The target is a bacterial DUF4160 domain-containing protein.

Target sequence: MPTICQFHGIIIVMYLRNKEHNPPHVHAITQDFEAPFLLATGEIMEGVFPPKAKTMVKKFILKYQRELEEMWETEHYKKLPLID

Starting minibinder: SKEEENRRILEKLKNEILKKYPQYRSEFEEIERAGFSLEDKAYIIAKLHSLVYGYSPEANKLFPGGEPKASPEARKLARKYLMLILRAMQ

Predicted starting complex, target first:
Amino acid sequence: MPTICQFHGIIIVMYLRNKEHNPPHVHAITQDFEAPFLLATGEIMEGVFPPKAKTMVKKFILKYQRELEEMWETEHYKKLPLID
Amino acid sequence: SKEEENRRILEKLKNEILKKYPQYRSEFEEIERAGFSLEDKAYIIAKLHSLVYGYSPEANKLFPGGEPKASPEARKLARKYLMLILRAMQ
Repeated sequence: MPTICQFHGIIIVMYLRNKEHNPPHVHAITQDFEAPFLLATGEIMEGVFPPKAKTMVKKFILKYQRELEEMWETEHYKKLPLID
Repeated sequence: SKEEENRRILEKLKNEILKKYPQYRSEFEEIERAGFSLEDKAYIIAKLHSLVYGYSPEANKLFPGGEPKASPEARKLARKYLMLILRAMQ
């Protein structure tokens, strides 16, 4: 389960693809929540997440969308730079 | 056996974390004392290791596909220790 980035008390991980038909996504983790976020839109896929943290995760996903989609497709993971 | 291999991987991952963060030895002792299943310990330790090192092909042998499952207690402890290590990384 690679860690892709961490910022502002949020940790971004990309679980390895499985045989299931999941759209490209990452998980965001805080002290009290974990939720999946869609790479295509940066939107939460399900569950509860604090509003400010959701906004930061979306901003991160949209900024690095190409790199995240490439990692999802190739399974060649790398850590991405911190965001402000 | 698969179980023996997984225990060996867990011990290696723990030692790699403690090499960078030896101050957290007692937290790993707490994980051992808490009575978690092997799967729950694997979840906690692999998440902590991935925060410190990013990606480890050996750690992925513990979770051969998809999103790992863990008890609510293991998930909560993992988040607690993730935040602890995250603060130490700053």

All structures and binding effects described here are computed predictions, not measurements.

## Step 1: positions 47 and 48

Lys47→Met/Leu48→Glu ranks better than the starting binder. In helix 3, Lys47 touches target Met1, hydrogen-bonds to Tyr15 and forms a salt bridge with Glu34. Methionine gives up the polar links and lies against Met1 and Val13, nonpolar partners that plausibly suit it. Binder Tyr43 and Arg75 take over target Tyr15 and Glu34, respectively. Position 48 has no lasting contact either way, though its contribution cannot be separated. This variant becomes the template, the best design so far, against which new substitutions are judged.

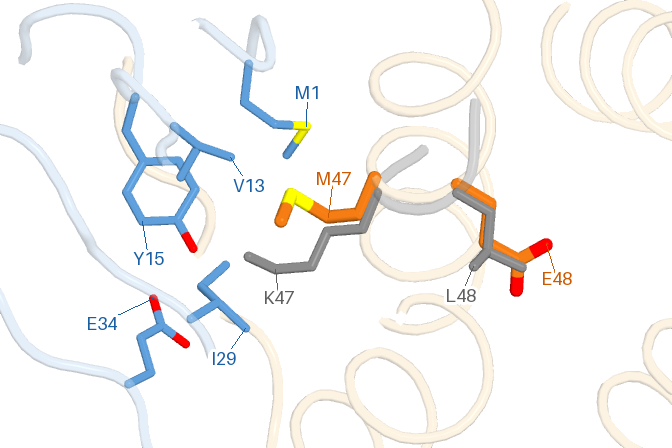
Lys47→Met/Leu48→Glu near target Met1, Val13, Tyr15 and Glu34, with old side chains gray, new ones orange and target residues blue. Dashes in these pictures mark polar contacts in a single prediction; the text goes by what most predictions agree on, which may be fewer bonds.

## Step 2: positions 63, 65 and 79

For Phe63→Leu/Gly65→Gln/Arg79→Trp, the predicted effect is strongly negative. In the binder's loop, Leu63 still meets target Met1, and Gln65 only grazes Leu16 and Arg17. In helix 5, Trp79 spreads onto target Gly9, Ile11 and Thr30 but lacks arginine's hydrogen bond to the Gln31 backbone. Wider coverage may not make up for that bond, although any of the three substitutions could be responsible.

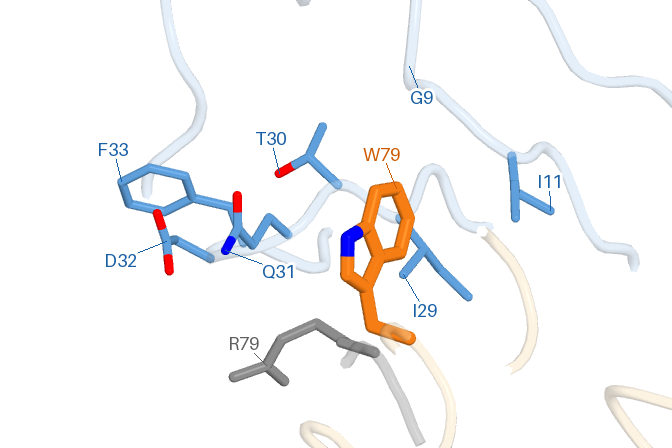
Arg79→Trp beside target Ile11, Ile29, Thr30 and Gln31.

## Step 3: positions 65 and 67

Gly65→Ala/Glu67→Pro leaves the ranking essentially unchanged, and the template stays. Position 65 remains out of steady contact. Glu67 rests against target Tyr15 and hydrogen-bonds to His27, whereas proline touches Asn18, so the glutamate's contacts appear replaceable.

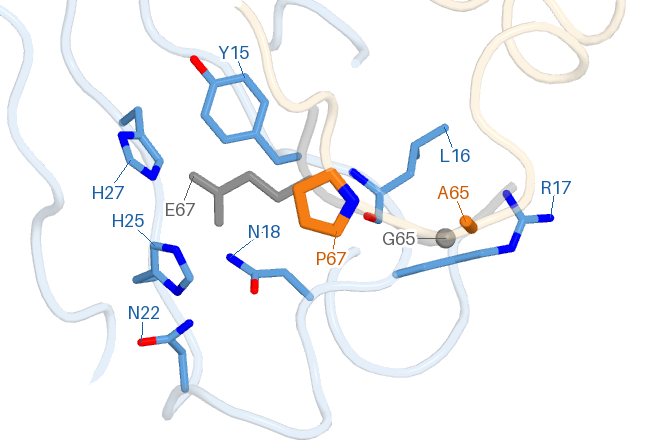
Gly65→Ala/Glu67→Pro near target Tyr15, Asn18 and His27.

## Step 4: positions 47, 67 and 68

Met47→Trp/Glu67→Tyr/Pro68→Trp brings a large predicted loss. The binder can no longer be placed reliably, so the new contacts are unknown. The original residues gather around target Met1, Val13 and Tyr15, where three bulky aromatics may not fit together.

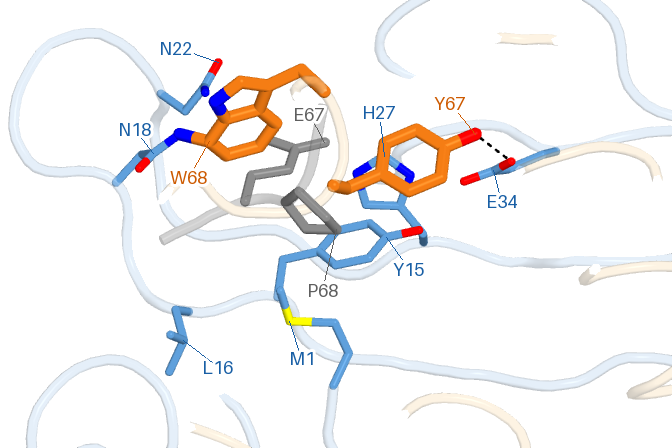
Glu67→Tyr and Pro68→Trp with target Met1, Tyr15 and His27.

## Step 5: positions 51 and 82

Leu51→His/Leu82→Trp is predicted to destabilize the complex severely. Both leucines lean on target Ile11. His51 keeps that contact and hydrogen-bonds to Thr3, while Trp82 also reaches Ile29. Binder Tyr43, however, loses target Tyr15. A polar ring and a much larger side chain may fit this hydrophobic surface poorly.

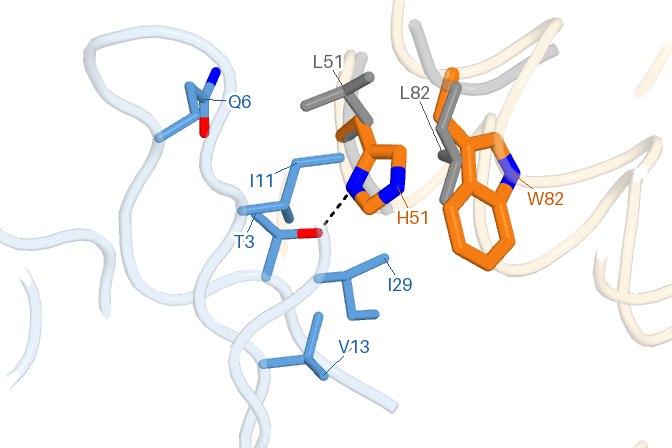
Leu51→His/Leu82→Trp around target Thr3, Ile11 and Ile29.

## Step 6: position 60

Asn60→Asp makes no appreciable predicted difference and is not kept. This helix 4 residue stays against target Leu16 but loses its hydrogen bond to the Met1 backbone, which therefore seems dispensable. The new negative charge forms no salt bridge in this model.

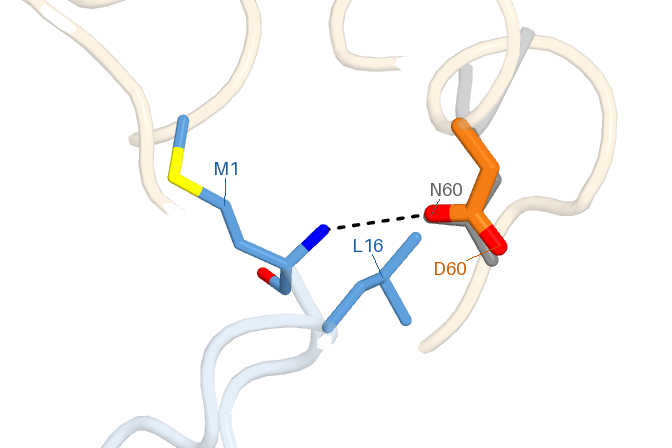
Asn60→Asp beside target Met1 and Leu16.

## Step 7: position 79

Arg79→Pro ranks far worse. Arginine runs along target Ile29, Gln31 and Asp32 and hydrogen-bonds to the Gln31 backbone, while proline retains only Ile29. The salt bridge from binder Arg75 to target Glu34 also disappears. Proline lacks both arginine's reach and a backbone NH, so it probably removes useful contacts while distorting helix 5.

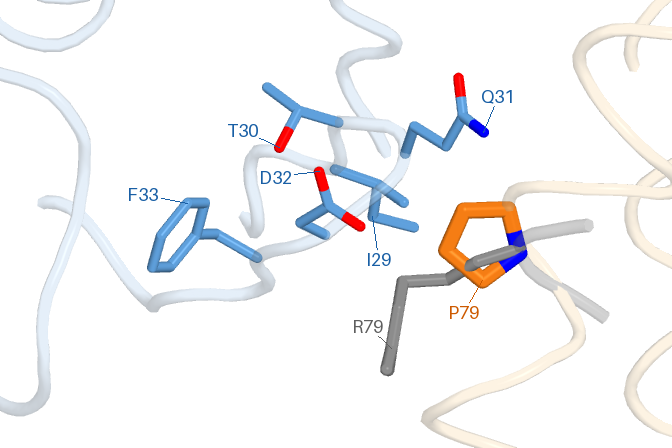
Arg79→Pro facing target Ile29, Gln31 and Asp32.

## Step 8: positions 67 and 82

Glu67→Leu/Leu82→Glu is expected to hurt greatly, and no dependable binding arrangement emerges. Step 3 suggests that Glu67 can be replaced, so suspicion falls on Glu82, which would press a charge against hydrophobic target Ile11. Neither substitution is tested alone, however.

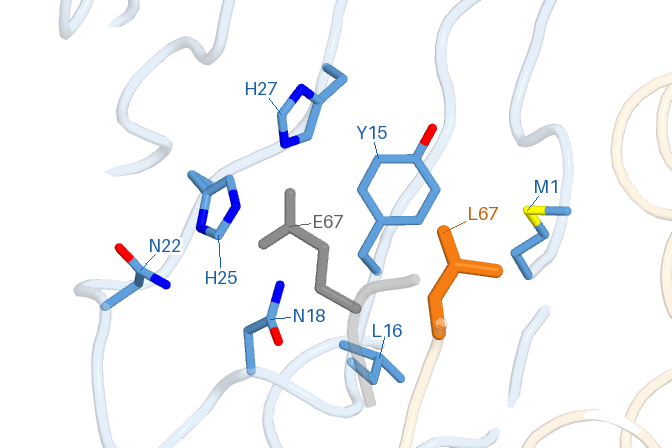
Glu67→Leu near target Tyr15, His25 and His27.

## Step 9: positions 46, 60 and 84

Ala46→Gln/Asn60→Asp/Leu84→Ile gives a predicted gain and becomes the template. Ala46 hardly reaches target Met1, whereas the longer glutamine lies against it and hydrogen-bonds to its backbone. Asp60 now forms a salt bridge with target Arg17. The backbones of binder Phe63 and Pro64 also bond to Arg17, and that of Gly66 to Leu16, though Tyr43 loses target Tyr15. Position 84 stays clear of the target.

Asn60→Asp alone was neutral, so its context seems to matter. One reading is that Gln46 takes over the Met1 backbone while Asp60 engages Arg17.

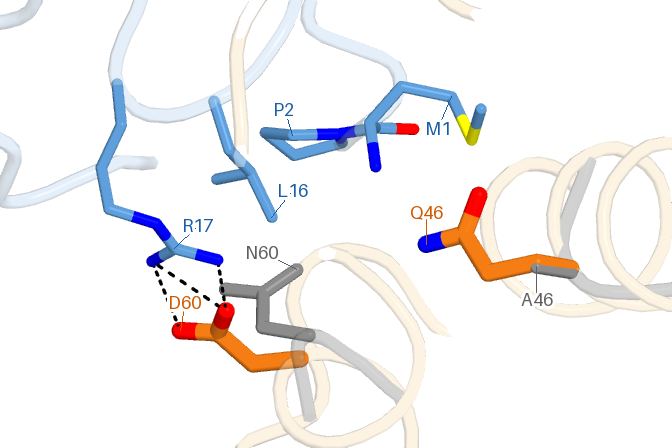
Ala46→Gln and Asn60→Asp with target Met1, Leu16 and Arg17.

## Step 10: position 24

The predicted effect of Tyr24→Met is positive, and it joins the template. Neither side chain at this helix 2 position has a steady target contact. Elsewhere, binder Leu51 gains target Gln6, and Glu67 loses hydrogen bonds to target Asn18 and His25. These shifts do not clearly explain the gain, which may arise within the binder's own fold.

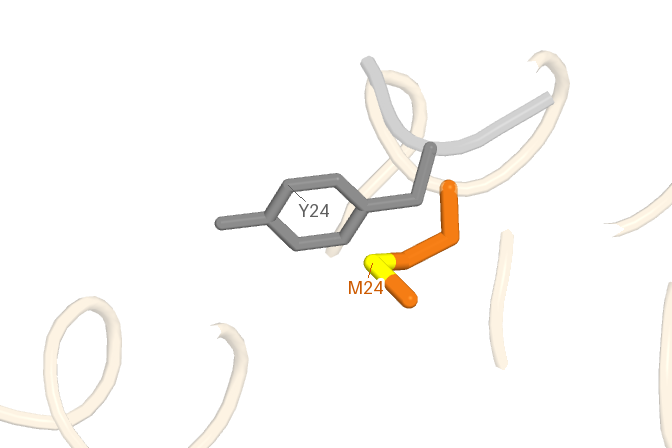
Tyr24→Met, with no target residue close enough to be drawn.

## Step 11: position 66

Gly66→Pro produces a steep predicted loss. Glycine hydrogen-bonds, backbone to backbone, with target Leu16 and Arg17, while proline merely brushes the stretch from Tyr15 to Asn18. With no backbone NH and little freedom to turn, proline probably cannot hold the loop in the shape this pairing requires.

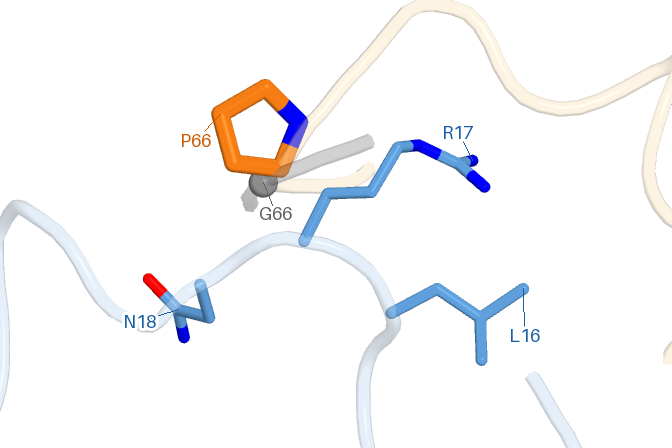
Gly66→Pro beside target Leu16, Arg17 and Asn18.

## Step 12: positions 34 and 83

Ala34→Arg/Met83→Phe ranks worse. Binder position 34 makes no lasting contact in either form. Phe83 keeps methionine's target partners, Ile11, Thr30 and Gln31, and adds Gly9 and Ile29. Yet binder Leu86 loses Gly9, and Gln46 loses its bond to target Met1. The rigid ring may shift the binder, though an effect of Arg34 cannot be excluded.

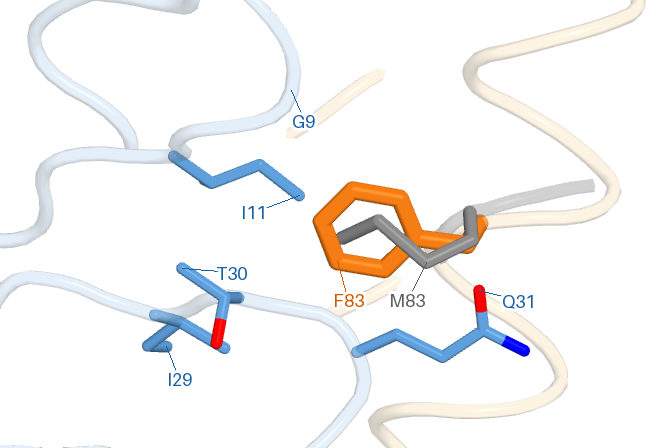
Met83→Phe against target Gly9, Ile11, Ile29 and Gln31.

## Step 13: positions 50 and 68

Ser50→Ala/Pro68→Asn is expected to hurt. Ser50 hydrogen-bonds to target Met1 and Thr3. Alanine, lacking the hydroxyl, keeps only a bond from its backbone to Thr3 and contact with Pro2. Asn68 scarcely meets target Met1 and Tyr15, where proline sits closely. Both changes plausibly loosen the hold on the target's N-terminus.

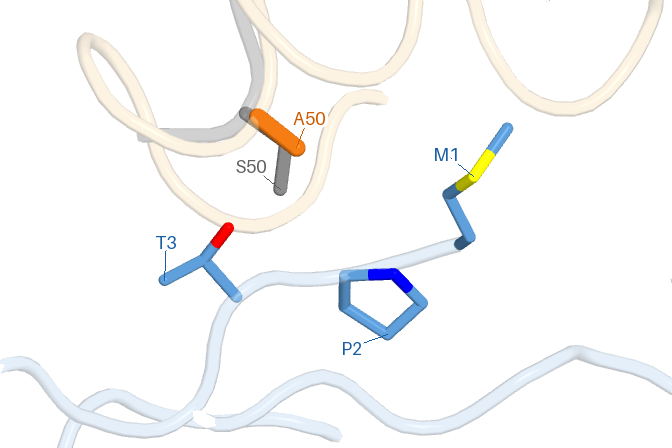
Ser50→Ala next to target Met1, Pro2 and Thr3.

## Step 14: positions 43, 51 and 75

With Tyr43→Gly/Leu51→Lys/Arg75→Ala, the predicted effect is sharply negative, and the binder's placement becomes uncertain. The substitutions remove the ring touching target Met1, put a charge where leucine meets Gln6 and Ile11, and eliminate the salt bridge partner of Glu34. Each could contribute.

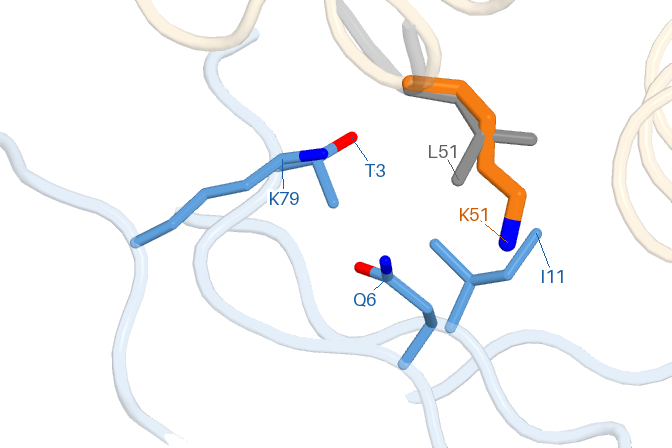
Leu51→Lys, laid onto the template's pose, near target Thr3, Gln6, Ile11 and Lys79.

## Step 15: positions 60 and 82

Asp60→Asn/Leu82→Met ranks much worse. Neutral Asn60 still touches target Leu16 but loses the Arg17 salt bridge, and the bonds from binder Phe63 and Pro64 to Arg17 go too. Met82 keeps target Ile11 and adds Ile29. The lost network suggests that Asp60 matters in this template, but the neutral exchange in step 6 cautions against clearing Met82.

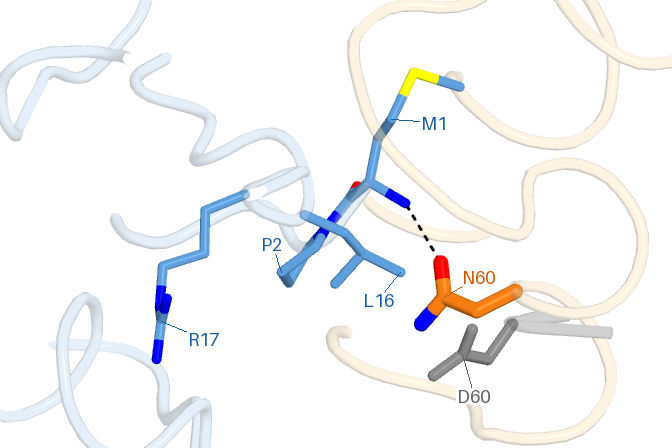
Asp60→Asn near target Leu16 and Arg17.

## Step 16: positions 60, 63 and 80

Asp60→Phe/Phe63→Leu/Lys80→Phe is predicted to destabilize the complex. Phe60 and Leu63 preserve contact with target Leu16 and Met1, respectively, and Phe80 only skims Gln31. The salt bridge and the bonds from positions 63 and 64 to target Arg17 again vanish. Hydrophobic contact seems a poor substitute for this polar network.

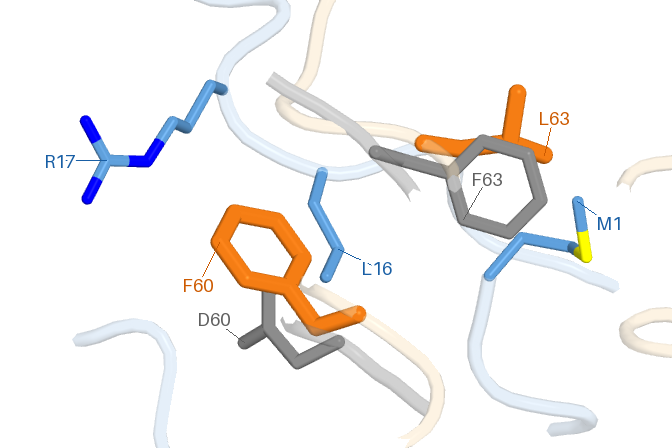
Asp60→Phe and Phe63→Leu with target Met1, Leu16 and Arg17.

## Step 17: positions 50 and 63

A large predicted loss follows Ser50→Arg/Phe63→Gln. Arg50 still bonds to the target Met1 backbone but gives up Pro2 and Thr3. Gln63 loses Met1 and Arg17, and binder Tyr43 loses Met1 as well. Arginine is probably too long for serine's place, while glutamine offers Met1 less nonpolar surface than phenylalanine.

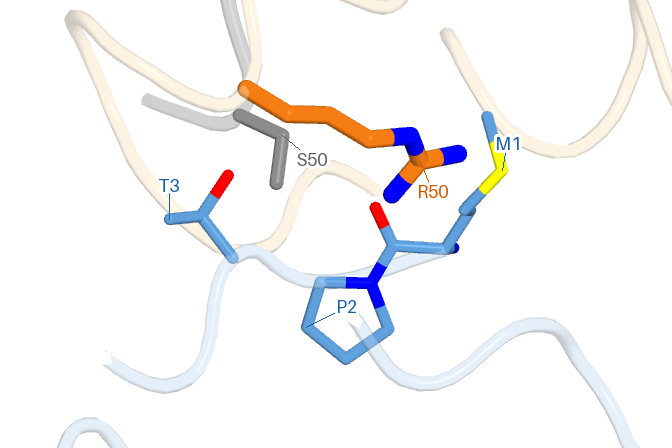
Ser50→Arg beside target Met1, Pro2 and Thr3.

## Step 18: positions 54, 55 and 79

Gly54→Phe/Tyr55→Arg/Arg79→Lys is expected to hurt badly. Where glycine makes only glancing contact, Phe54 meets target Pro2, Thr3 and Tyr77 through Lys79. Arg55 keeps target Tyr77 but loses Pro2. The binder's new Lys79 lies along target Gln31 through Glu34, without arginine's Ile29 contact or Gln31 hydrogen bond. Binder Gln46 and Leu51 also lose bonds to target Met1 and Thr3, so the added contacts may come at the cost of a good fit.

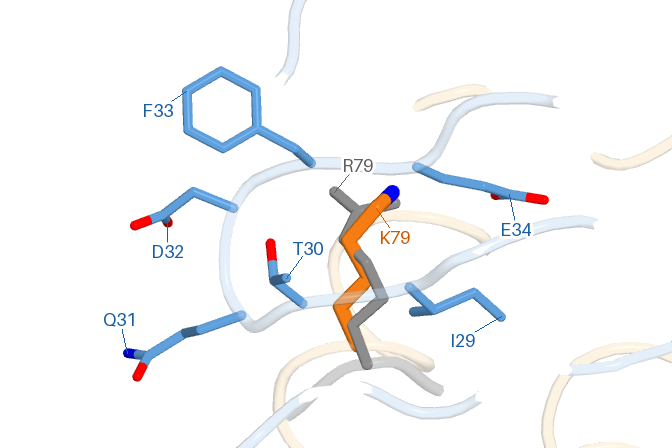
Arg79→Lys near target Ile29, Gln31, Asp32 and Glu34.

## Step 19: positions 47, 64 and 66

Met47→Tyr/Pro64→Ser/Gly66→Tyr ranks far below the template. Tyr47 keeps target Val13, reaches Ile29 and hydrogen-bonds to Tyr15, but leaves Met1. Ser64 preserves the backbone bond to target Arg17. Tyr66 touches Arg17 yet loses the backbone pairing with it and Leu16. Since proline loses that pairing too, glycine's small size and flexibility may be what permit it.

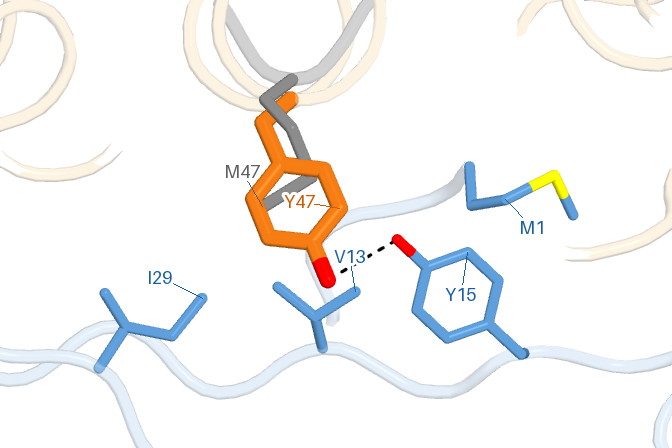
Met47→Tyr among target Met1, Val13, Tyr15 and Ile29.

## The final design

The best design is the template from step 10, carrying Tyr24→Met/Ala46→Gln/Lys47→Met/Leu48→Glu/Asn60→Asp/Leu84→Ile. It ranks far better than the start, and its interface is predicted with confidence.

Final sequence: SKEEENRRILEKLKNEILKKYPQMRSEFEEIERAGFSLEDKAYIIQMEHSLVYGYSPEADKLFPGGEPKASPEARKLARKYLMIILRAMQ

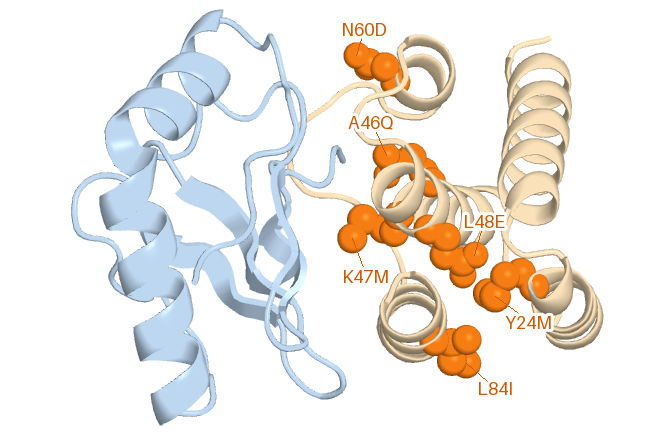
The final complex, with the target pale blue, the binder pale orange and side chains that differ from the start as orange spheres.

## What the predictions favor

At the target's N-terminus, the predictions favor surrounding Met1 with the binder's largely nonpolar Tyr43, Met47, Phe63 and Pro68. Gln46 and the small hydroxyl-bearing Ser50 supply hydrogen bonds to the backbone, and Tyr55 covers target Pro2 and Tyr77.

At target Leu16 and Arg17, they favor an acidic binder residue at 60, backbone hydrogen bonds from 63 and 64, and glycine at 66.

Over target Ile11, they favor the binder's aliphatic Leu51, Leu82, Met83 and Leu86. Beside this patch, binder Arg79 bonds to the target Gln31 backbone and Arg75 pairs with Glu34.

The clearest things to avoid are prolines at binder positions 66 and 79. Charges facing target Ile11 and larger side chains at binder positions 47, 50, 82 or 83 also look unfavorable, though that evidence comes from combined substitutions. Positions 65 and 67 tolerate some change, and position 24 shows that a residue away from the interface can still improve predicted binding.